# A minibinder against oligoribonuclease

A loop phenylalanine, presenting its ring beside a helix of mixed greasy and charged side chains, was the landmark of this site on oligoribonuclease from Wigglesworthia glossinidia brevipalpis. All structures and changes in binding here were computed, not measured.

Target: MNHTPILNKKNLIWIDLEMTGLNLENDRIIEIATVITDKYVKILAEGPSIAIFQSEEQLKKMNSWNIFTHTKNGLIDRVRKSKYNEKNAMIDTLKFISSWVPFGKSPICGSSINHDRLFLSKYMPDLEKYFHYRCLDVSVIKELARRWKPKILSKLKKKHTHKALDDIKDSIKELLFYKDTFIKLN

Starting binder: MKFMSFSDFSRESLDEIRKNPKVSDELIKLWLEFAEKKASSDDKDEIVDLQEKFRKKLFDIIEKSQ

A model of the two together, with the target as the first chain:
Amino acid sequence: MNHTPILNKKNLIWIDLEMTGLNLENDRIIEIATVITDKYVKILAEGPSIAIFQSEEQLKKMNSWNIFTHTKNGLIDRVRKSKYNEKNAMIDTLKFISSWVPFGKSPICGSSINHDRLFLSKYMPDLEKYFHYRCLDVSVIKELARRWKPKILSKLKKKHTHKALDDIKDSIKELLFYKDTFIKLN
Amino acid sequence: MKFMSFSDFSRESLDEIRKNPKVSDELIKLWLEFAEKKASSDDKDEIVDLQEKFRKKLFDIIEKSQ
């Protein structure tokens, strides 16, 4: 159950996208999800998890791995049935995040979020502008852990479902794991 | 004009924009300008003035699109 929205400039917007593939020019966003946490990474609200309609012509461009992955997790069926286009998905996402975080105050938060930000900049530029220009990317901490304390990584779950909301929650859990095992807070 | 919380104002205005797809690109950019100005202000009177000006421009654009 989500808390009543209270605007707070210290809140963090976590986002994940699923795409038809990794090619910025040829691929499209097919799912967007957002989560709000406080500055201590406690979940305050889960936003809508929105499948975004794409034509069969666009979906046919996926390679076999993407077709298999998104079919197995049920995303392709949700995409085909979705009444959301990119614009409406962006508007409903803006409605959610703006209830919790003022314009420009939150970094974009997630895992390997630079790639997601490129897709937002091209296909949902007005949503991309809502974030501060900085990021909070859990994969940066993972790369440091891989080099400086690799043994803690064996304790992380290796599950990646390619469902946007679940992947956000996994990123949050991973950051909290690093807070407890890798980041020294004097 | 009555003060609204930004959360309530945001939901109301974005719901209205969603209803008007022919002008939604223009309205979203107007809304972002308002959101940016609101985020940079702590003055309640300034915010109320911004809300009124935004609402007036929003409905003027919608009306002209009909």
């Amino acid at each position: 159950m989500n808390h009543t929205p209270i605007l707070n400039k210290k809140n963090l917007i976590w986002i994940d996208l699923e795409m038809t593939g990794l090619n910025l020019e040829n691929d499209r966003i097919i799912e967007i999800a957002t989560v709000i946490t406080d500055k201590y990474v406690k979940i305050l609200a889960e936003g809508p998890s929105i499948a975004i309609f794409q034509s069969e012509e666009q979906l046919k461009k996926m390679n076999s791995w993407n077709i298999f992955t998104h079919t197995k997790n049920g995303l392709i069926d949700r995409v085909r049935k979705s009444k959301y286009n990119e614009k409406n998905a962006m508007i409903d996402t803006l409605k959610f995040i703006s209830s919790w975080v003022p314009f420009g105050k939150s970094p974009i938060c997630g895992s390997s979020i630079n790639h997601d930000r490129l897709f937002l900049s091209k296909y949902m530029p007005d949503l991309e502008k809502y974030f501060h220009y900085r990021c909070l990317d859990v994969s940066v901490i993972k790369e440091l852990a891989r080099r400086w304390k690799p043994k803690i990584l064996s304790k992380l779950k290796k599950k990646h479902t390619h469902k946007a909301l679940d992947d956000i929650k996994d990123s949050i859990k991973e950051l909290l794991f690093y807070k407890d095992t890798f980041i020294k807070l004097n | 004009m009555k003060f609204m919380s930004f959360s309530d104002f945001s939901r109301e205005s974005l719901d209205e924009i969603r209803k008007n797809p022919k002008v939604s690109d223009e309205l979203i950019k107007l809304w972002l300008e308002f959101a940016e100005k609101k985020a940079s202000s702590d003055d309640k009177d300034e915010i109320v003035d911004l809300q009124e000006k935004f609402r007036k421009k929003l409905f003027d654009i919608i009306e002209k699109s009909q």

The binder's first helix lay against target I91, L94 and K95, while its second ran from target K87 to that phenylalanine, F103. Each mutant was built from, and compared with, the incumbent, the best design so far.

1. Benchmarked against the starting design, the S10N, D15E, L32H mutant ranked far lower for predicted binding. The binder adopted a different pose, losing S10's hydrogen bond to target S98, D15's salt bridge to target K95 and L32's packing against target F103 and D126. E15 ended up near a like charge, target D77.

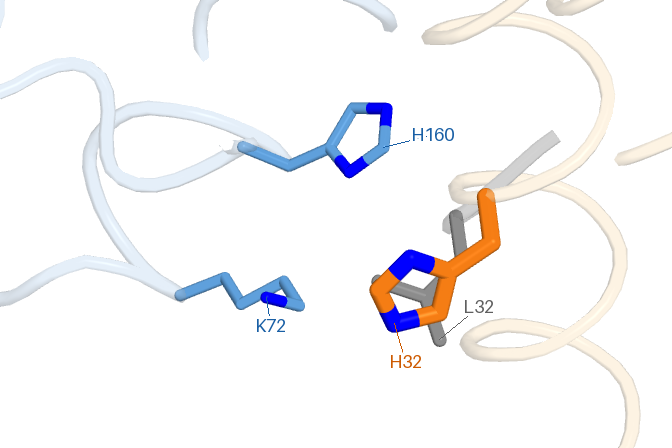
L32H near target K72 and H160, with the old binder overlaid on the new pose (old side chain gray, new orange, target blue). Throughout, dashed lines are the polar contacts of just the one model drawn; the discussion ignores those that don't recur across predictions.

2. The S7P, S10A, E36R mutant was scored as beneficial for predicted binding and became the incumbent. In helix 1, P7 gave up serine's hydrogen bond to the target S99 backbone but rested against target L7 and S99, while A10 merely grazed target S98. R36, like the glutamate, leaned on target F103. Proline may suit the start of this helix, though no swap was isolated.

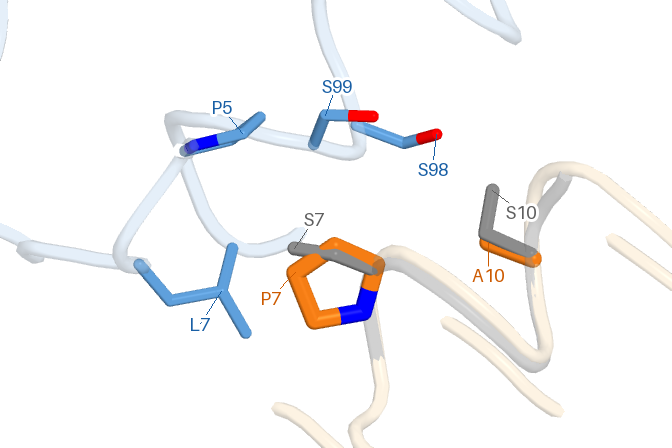
S7P and S10A with target L7, S98 and S99.

3. With R11N, S24D and L32A, the expected strength of binding shrank sharply. No reliable pose emerged. Shorter side chains plausibly sacrificed R11's packing against target K95 and L32's against target F103 and D126.

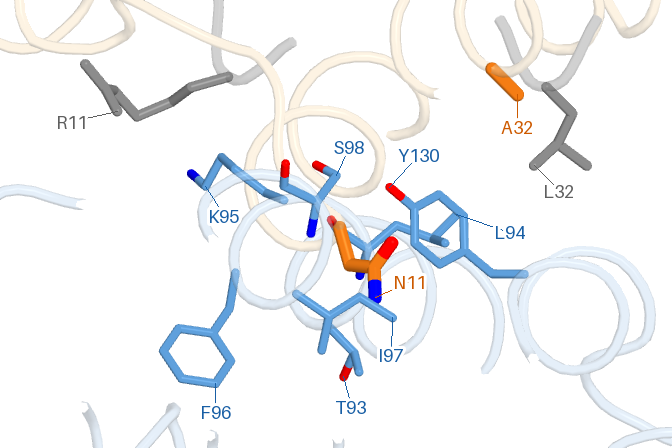
L32A and R11N overlaid on the earlier pose, near target L94, K95 and Y130.

4. The computed binding verdict on I28L, L32I and S40K, all in helix 2, was an improvement, and all were carried forward. L28 kept target K87 and I91 but let go of M90 and D126, I32 retained leucine's partners, and K40 made no lasting contact. These contacts did not explain the gain.

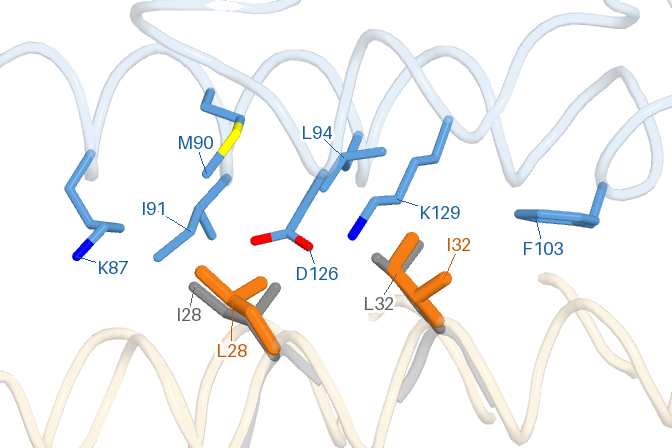
I28L and L32I with target K87, I91, F103 and D126.

5. Against the incumbent, the F6A, D25F, A35I mutant ranked far lower for predicted binding. Its placement was uncertain. The swaps removed the ring that met target L7 and S98 and the acid that paired with target K87, while adding bulk that may have crowded target F103.

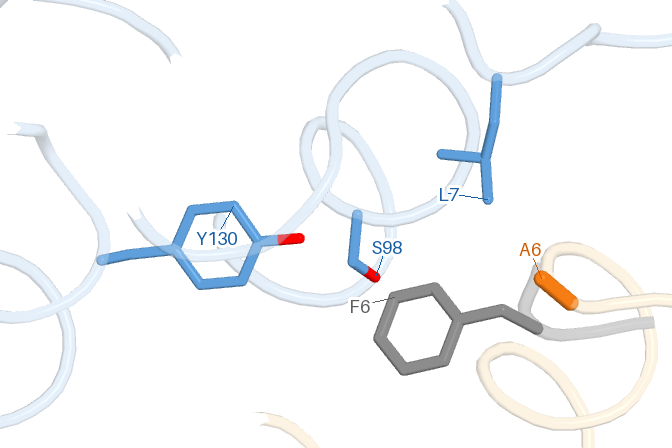
F6A with target L7, S98 and Y130.

6. F6Y, R18Y and L28V together were judged strongly detrimental to modelled binding. Y6 gained a hydrogen bond to target Y130, and V28 traded target K87 for M90 and D126. Y18 preserved packing against target N88 and I91 but lost arginine's salt bridge to target D92, possibly a costly exchange.

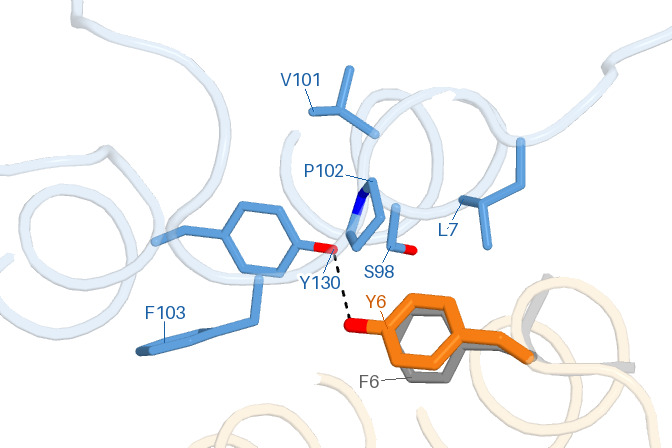
F6Y with target L7, S98, P102 and Y130.

7. For the F3P, K57D, F59K mutant, predicted binding grew stronger, making it the incumbent. Neither loop position 3 nor positions 57 and 59 in helix 3 steadily touched the target, before or after. An indirect effect on the binder's fold was conceivable, but the contacts offered no explanation.

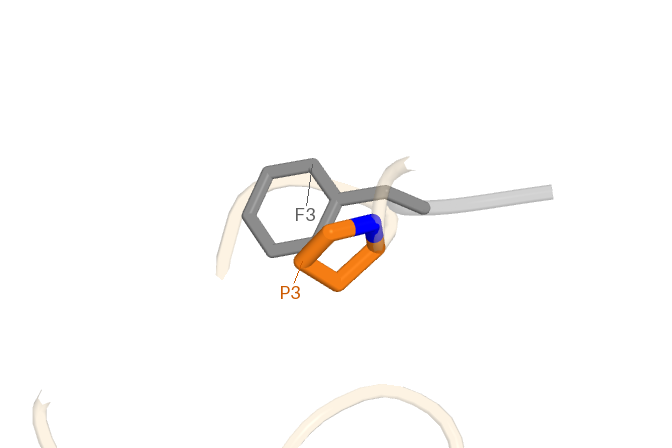
F3P, with no target residue close enough to draw.

8. The verdict on P7S, R18K and L28R was much worse predicted binding. The complex could not be modelled with confidence. Arginine at 28 would bring positive charge to where leucine had met target K87 and I91, and lysine at 18 might reach target D92 less well.

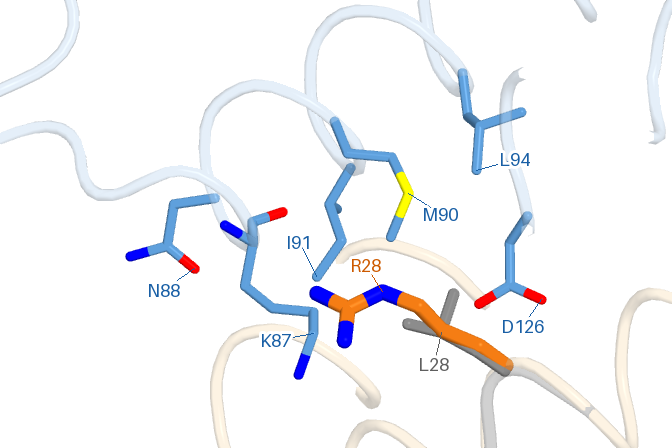
L28R overlaid on the earlier pose, near target K87, I91 and D126.

9. Set beside the incumbent, the F6Y, R11P, R18Y mutant ranked far lower for computed binding. Y6 had no stable partner, the bridge to target D92 disappeared, and binder positions 18 and 28 both lost target I91. P11 still touched target K95, but proline lacks a backbone NH and may have distorted helix 1.

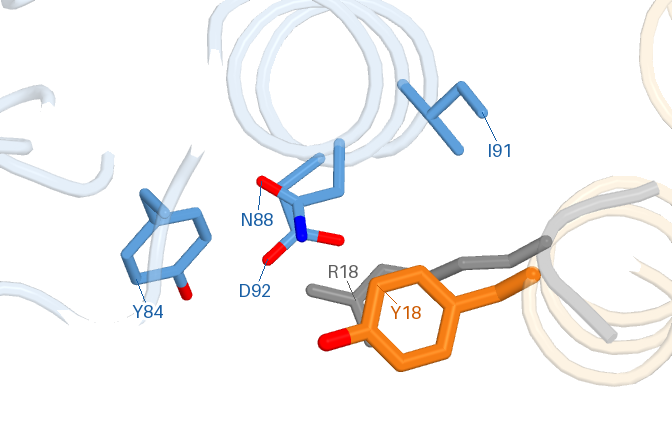
R18Y with target N88, I91 and D92.

10. The I17L, D25Q, R36M mutant scored as highly detrimental to predicted binding. No trustworthy pose was found. I17 had only brushed target I91, and methionine could in principle replace R36 against target F103, so suspicion fell on neutralizing D25, the salt-bridge partner of target K87.

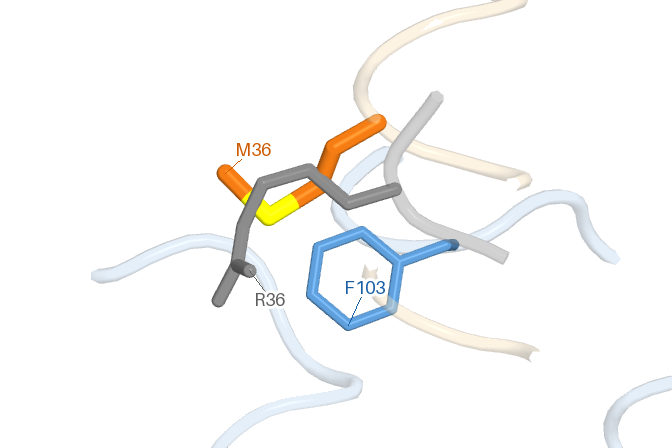
R36M overlaid on the earlier pose, beside target F103.

11. With F6Y, P7L and R11P, the modelled strength of binding shrank. Binder positions 6 and 7 lost their hold on target L7, S98 and S99, and position 11 slid from target K95 to S99. The start of helix 1 appeared to have lost its seating.

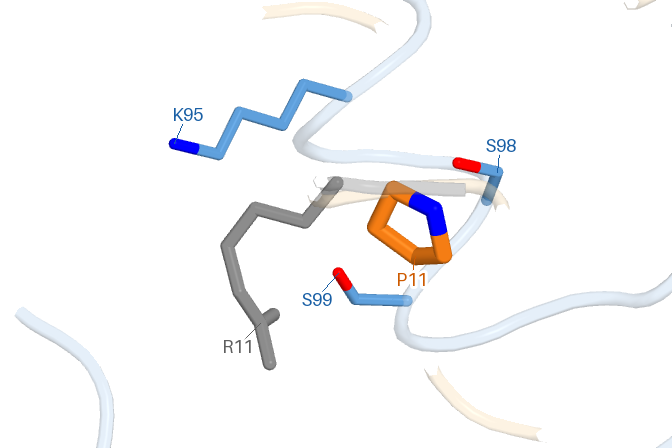
R11P with target K95, S98 and S99.

12. For P7T, R11W and D25W, the computed verdict was greatly worsened binding. W11 hydrogen-bonded to target S99 and the K95 backbone, but T7 lost target L7, and W25 replaced a salt bridge with packing against target K87 and M90. Binder R18 also came near the like-charged target K95. The new contacts apparently could not compensate.

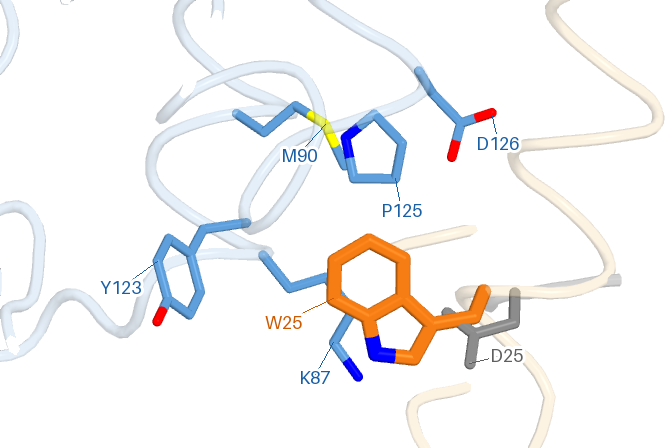
D25W with target K87, M90 and D126.

13. Compared with the incumbent, the S24M, I32A, R36A mutant ranked far lower for expected binding. Its pose was unresolved. Methionine removed the hydroxyl that had bonded to target K87, and both alanines probably left target F103 less covered.

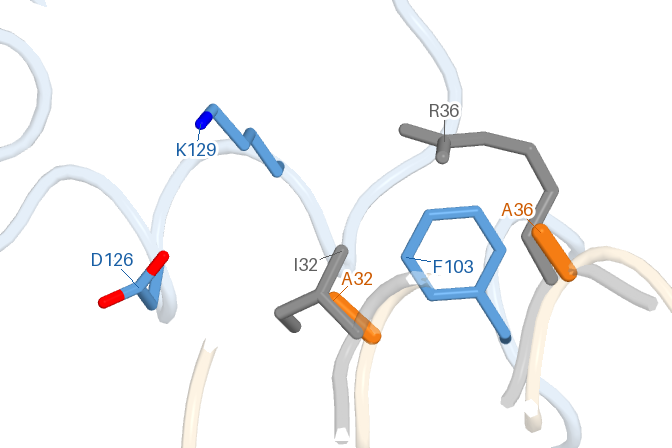
I32A and R36A overlaid on the earlier pose, near target F103 and D126.

14. P3Y, W31F and R36K were scored as roughly inconsequential for predicted binding, and the incumbent stayed. Y3 made no steady contact, and K36 still lay against target F103. F31 lost tryptophan's contacts with target S98 and Y130, perhaps offset by new packing of binder S24 against target K87 and binder L28 against target D126.

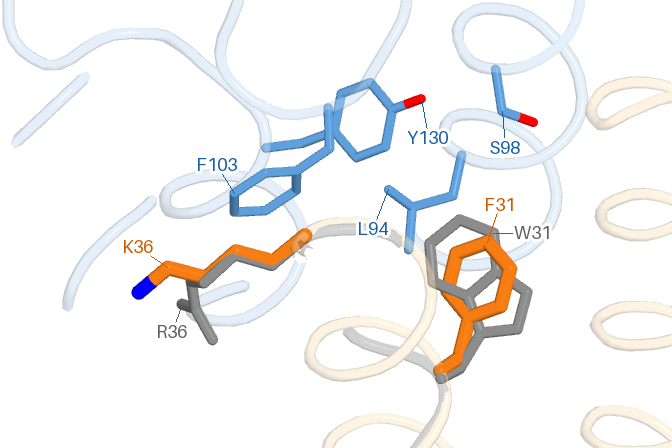
W31F and R36K with target S98, F103 and Y130.

15. For the R11Q, L14W, I32R mutant, predicted binding strength fell steeply. No convincing arrangement emerged. L14 had nestled among target I91, L94 and K95, where tryptophan may have been too large, and arginine replaced a compact hydrophobic partner of target F103.

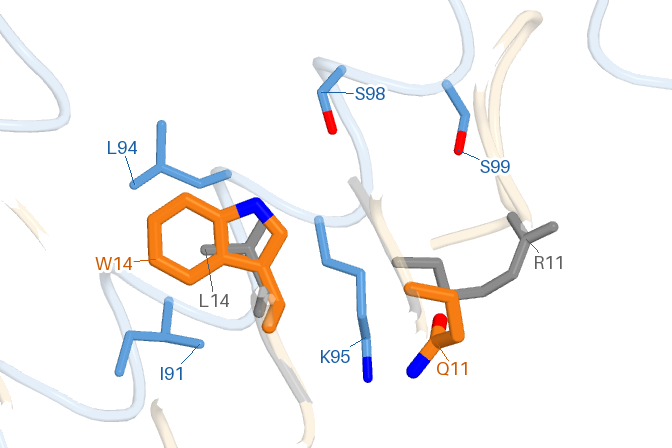
L14W and R11Q overlaid on the earlier pose, near target I91, L94 and K95.

16. The modelled binding verdict on L14D, R18Y and L28I was far worse. The binder could not be placed reliably. Isoleucine at 28 had served in earlier designs, so the likelier costs were burying an acid against target I91 and L94 and losing the bridge to target D92.

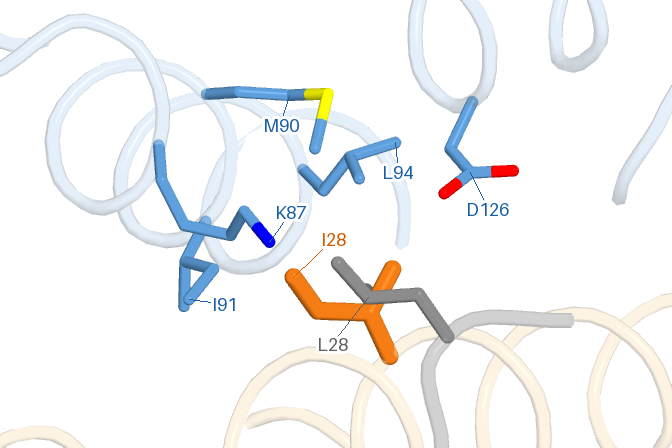
L28I with target K87, M90 and I91.

17. Benchmarked against the incumbent, the R11P, R18Y, L28A mutant ranked far lower for predicted binding. Without a dependable pose, the causes were conjectural: a proline within helix 1, no positive partner for target D92, and too little side chain to reach target K87 and I91.

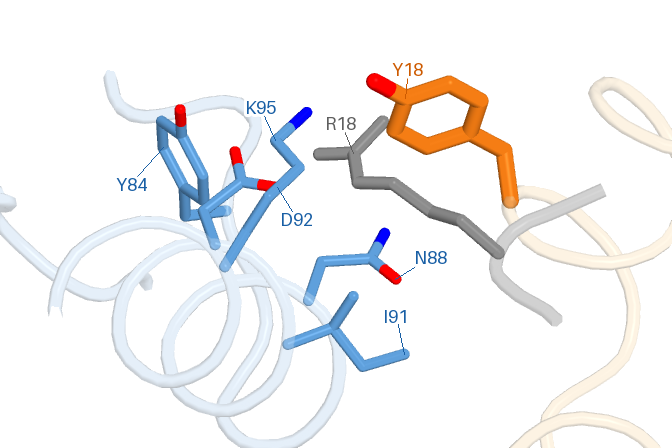
R18Y overlaid on the earlier pose, near target N88, I91 and D92.

18. The S5P, R18Y, W31F mutant was scored as detrimental to computed binding. Loop position 5 remained without a stable contact, F31 lost target S98 and Y130, and Y18 kept target N88 and I91 but not the D92 bridge. Since W31F had been tolerated in mutant 14, R18Y was the stronger suspect, though S5P could not be excluded.

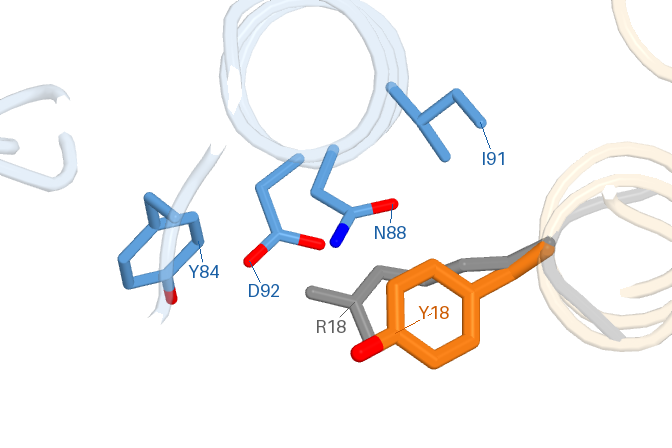
R18Y with target Y84, N88, I91 and D92.

The best design overall was mutant 7, carrying F3P, S7P, S10A, I28L, L32I, E36R, S40K, K57D and F59K. Its predicted binding ranked far above that of the start, and its interface was modelled confidently.

Final binder: MKPMSFPDFARESLDEIRKNPKVSDELLKLWIEFARKKAKSDDKDEIVDLQEKFRKDLKDIIEKSQ

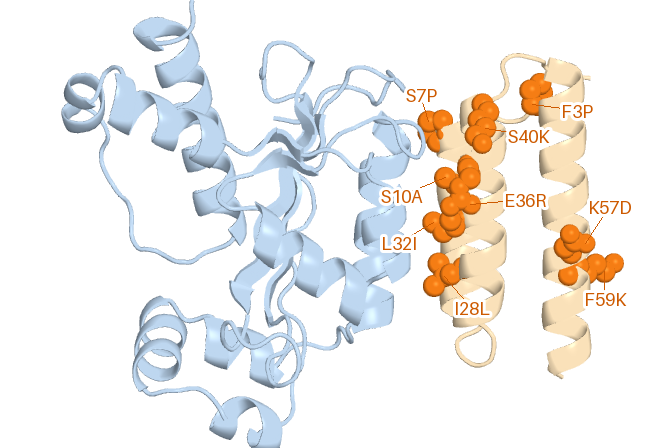
The final complex, with the target pale blue, the binder pale orange and side chains changed from the start as orange spheres.

Because swaps always came in groups, the preferences at individual positions were inferences. The predictions favored a binder with medium-sized aliphatic side chains at its center: L14 against target I91 and L94, L28 against target K87 and I91, and I32 against target F103. Around that ring they favored small A35 and A39 with a long arginine or lysine at 36, while binder F6 and P7 covered target L7, S98 and S99.

At the rim, the predictions favored complementary charges, pairing binder D15 with target K95, binder R18 with target D92, and binder D25 with target K87, supported by S24's hydrogen bond and R11's packing. They disfavored mutants that broke those pairs, put charge, excess bulk or alanine into the hydrophobic center, replaced F6, or introduced proline at binder position 11.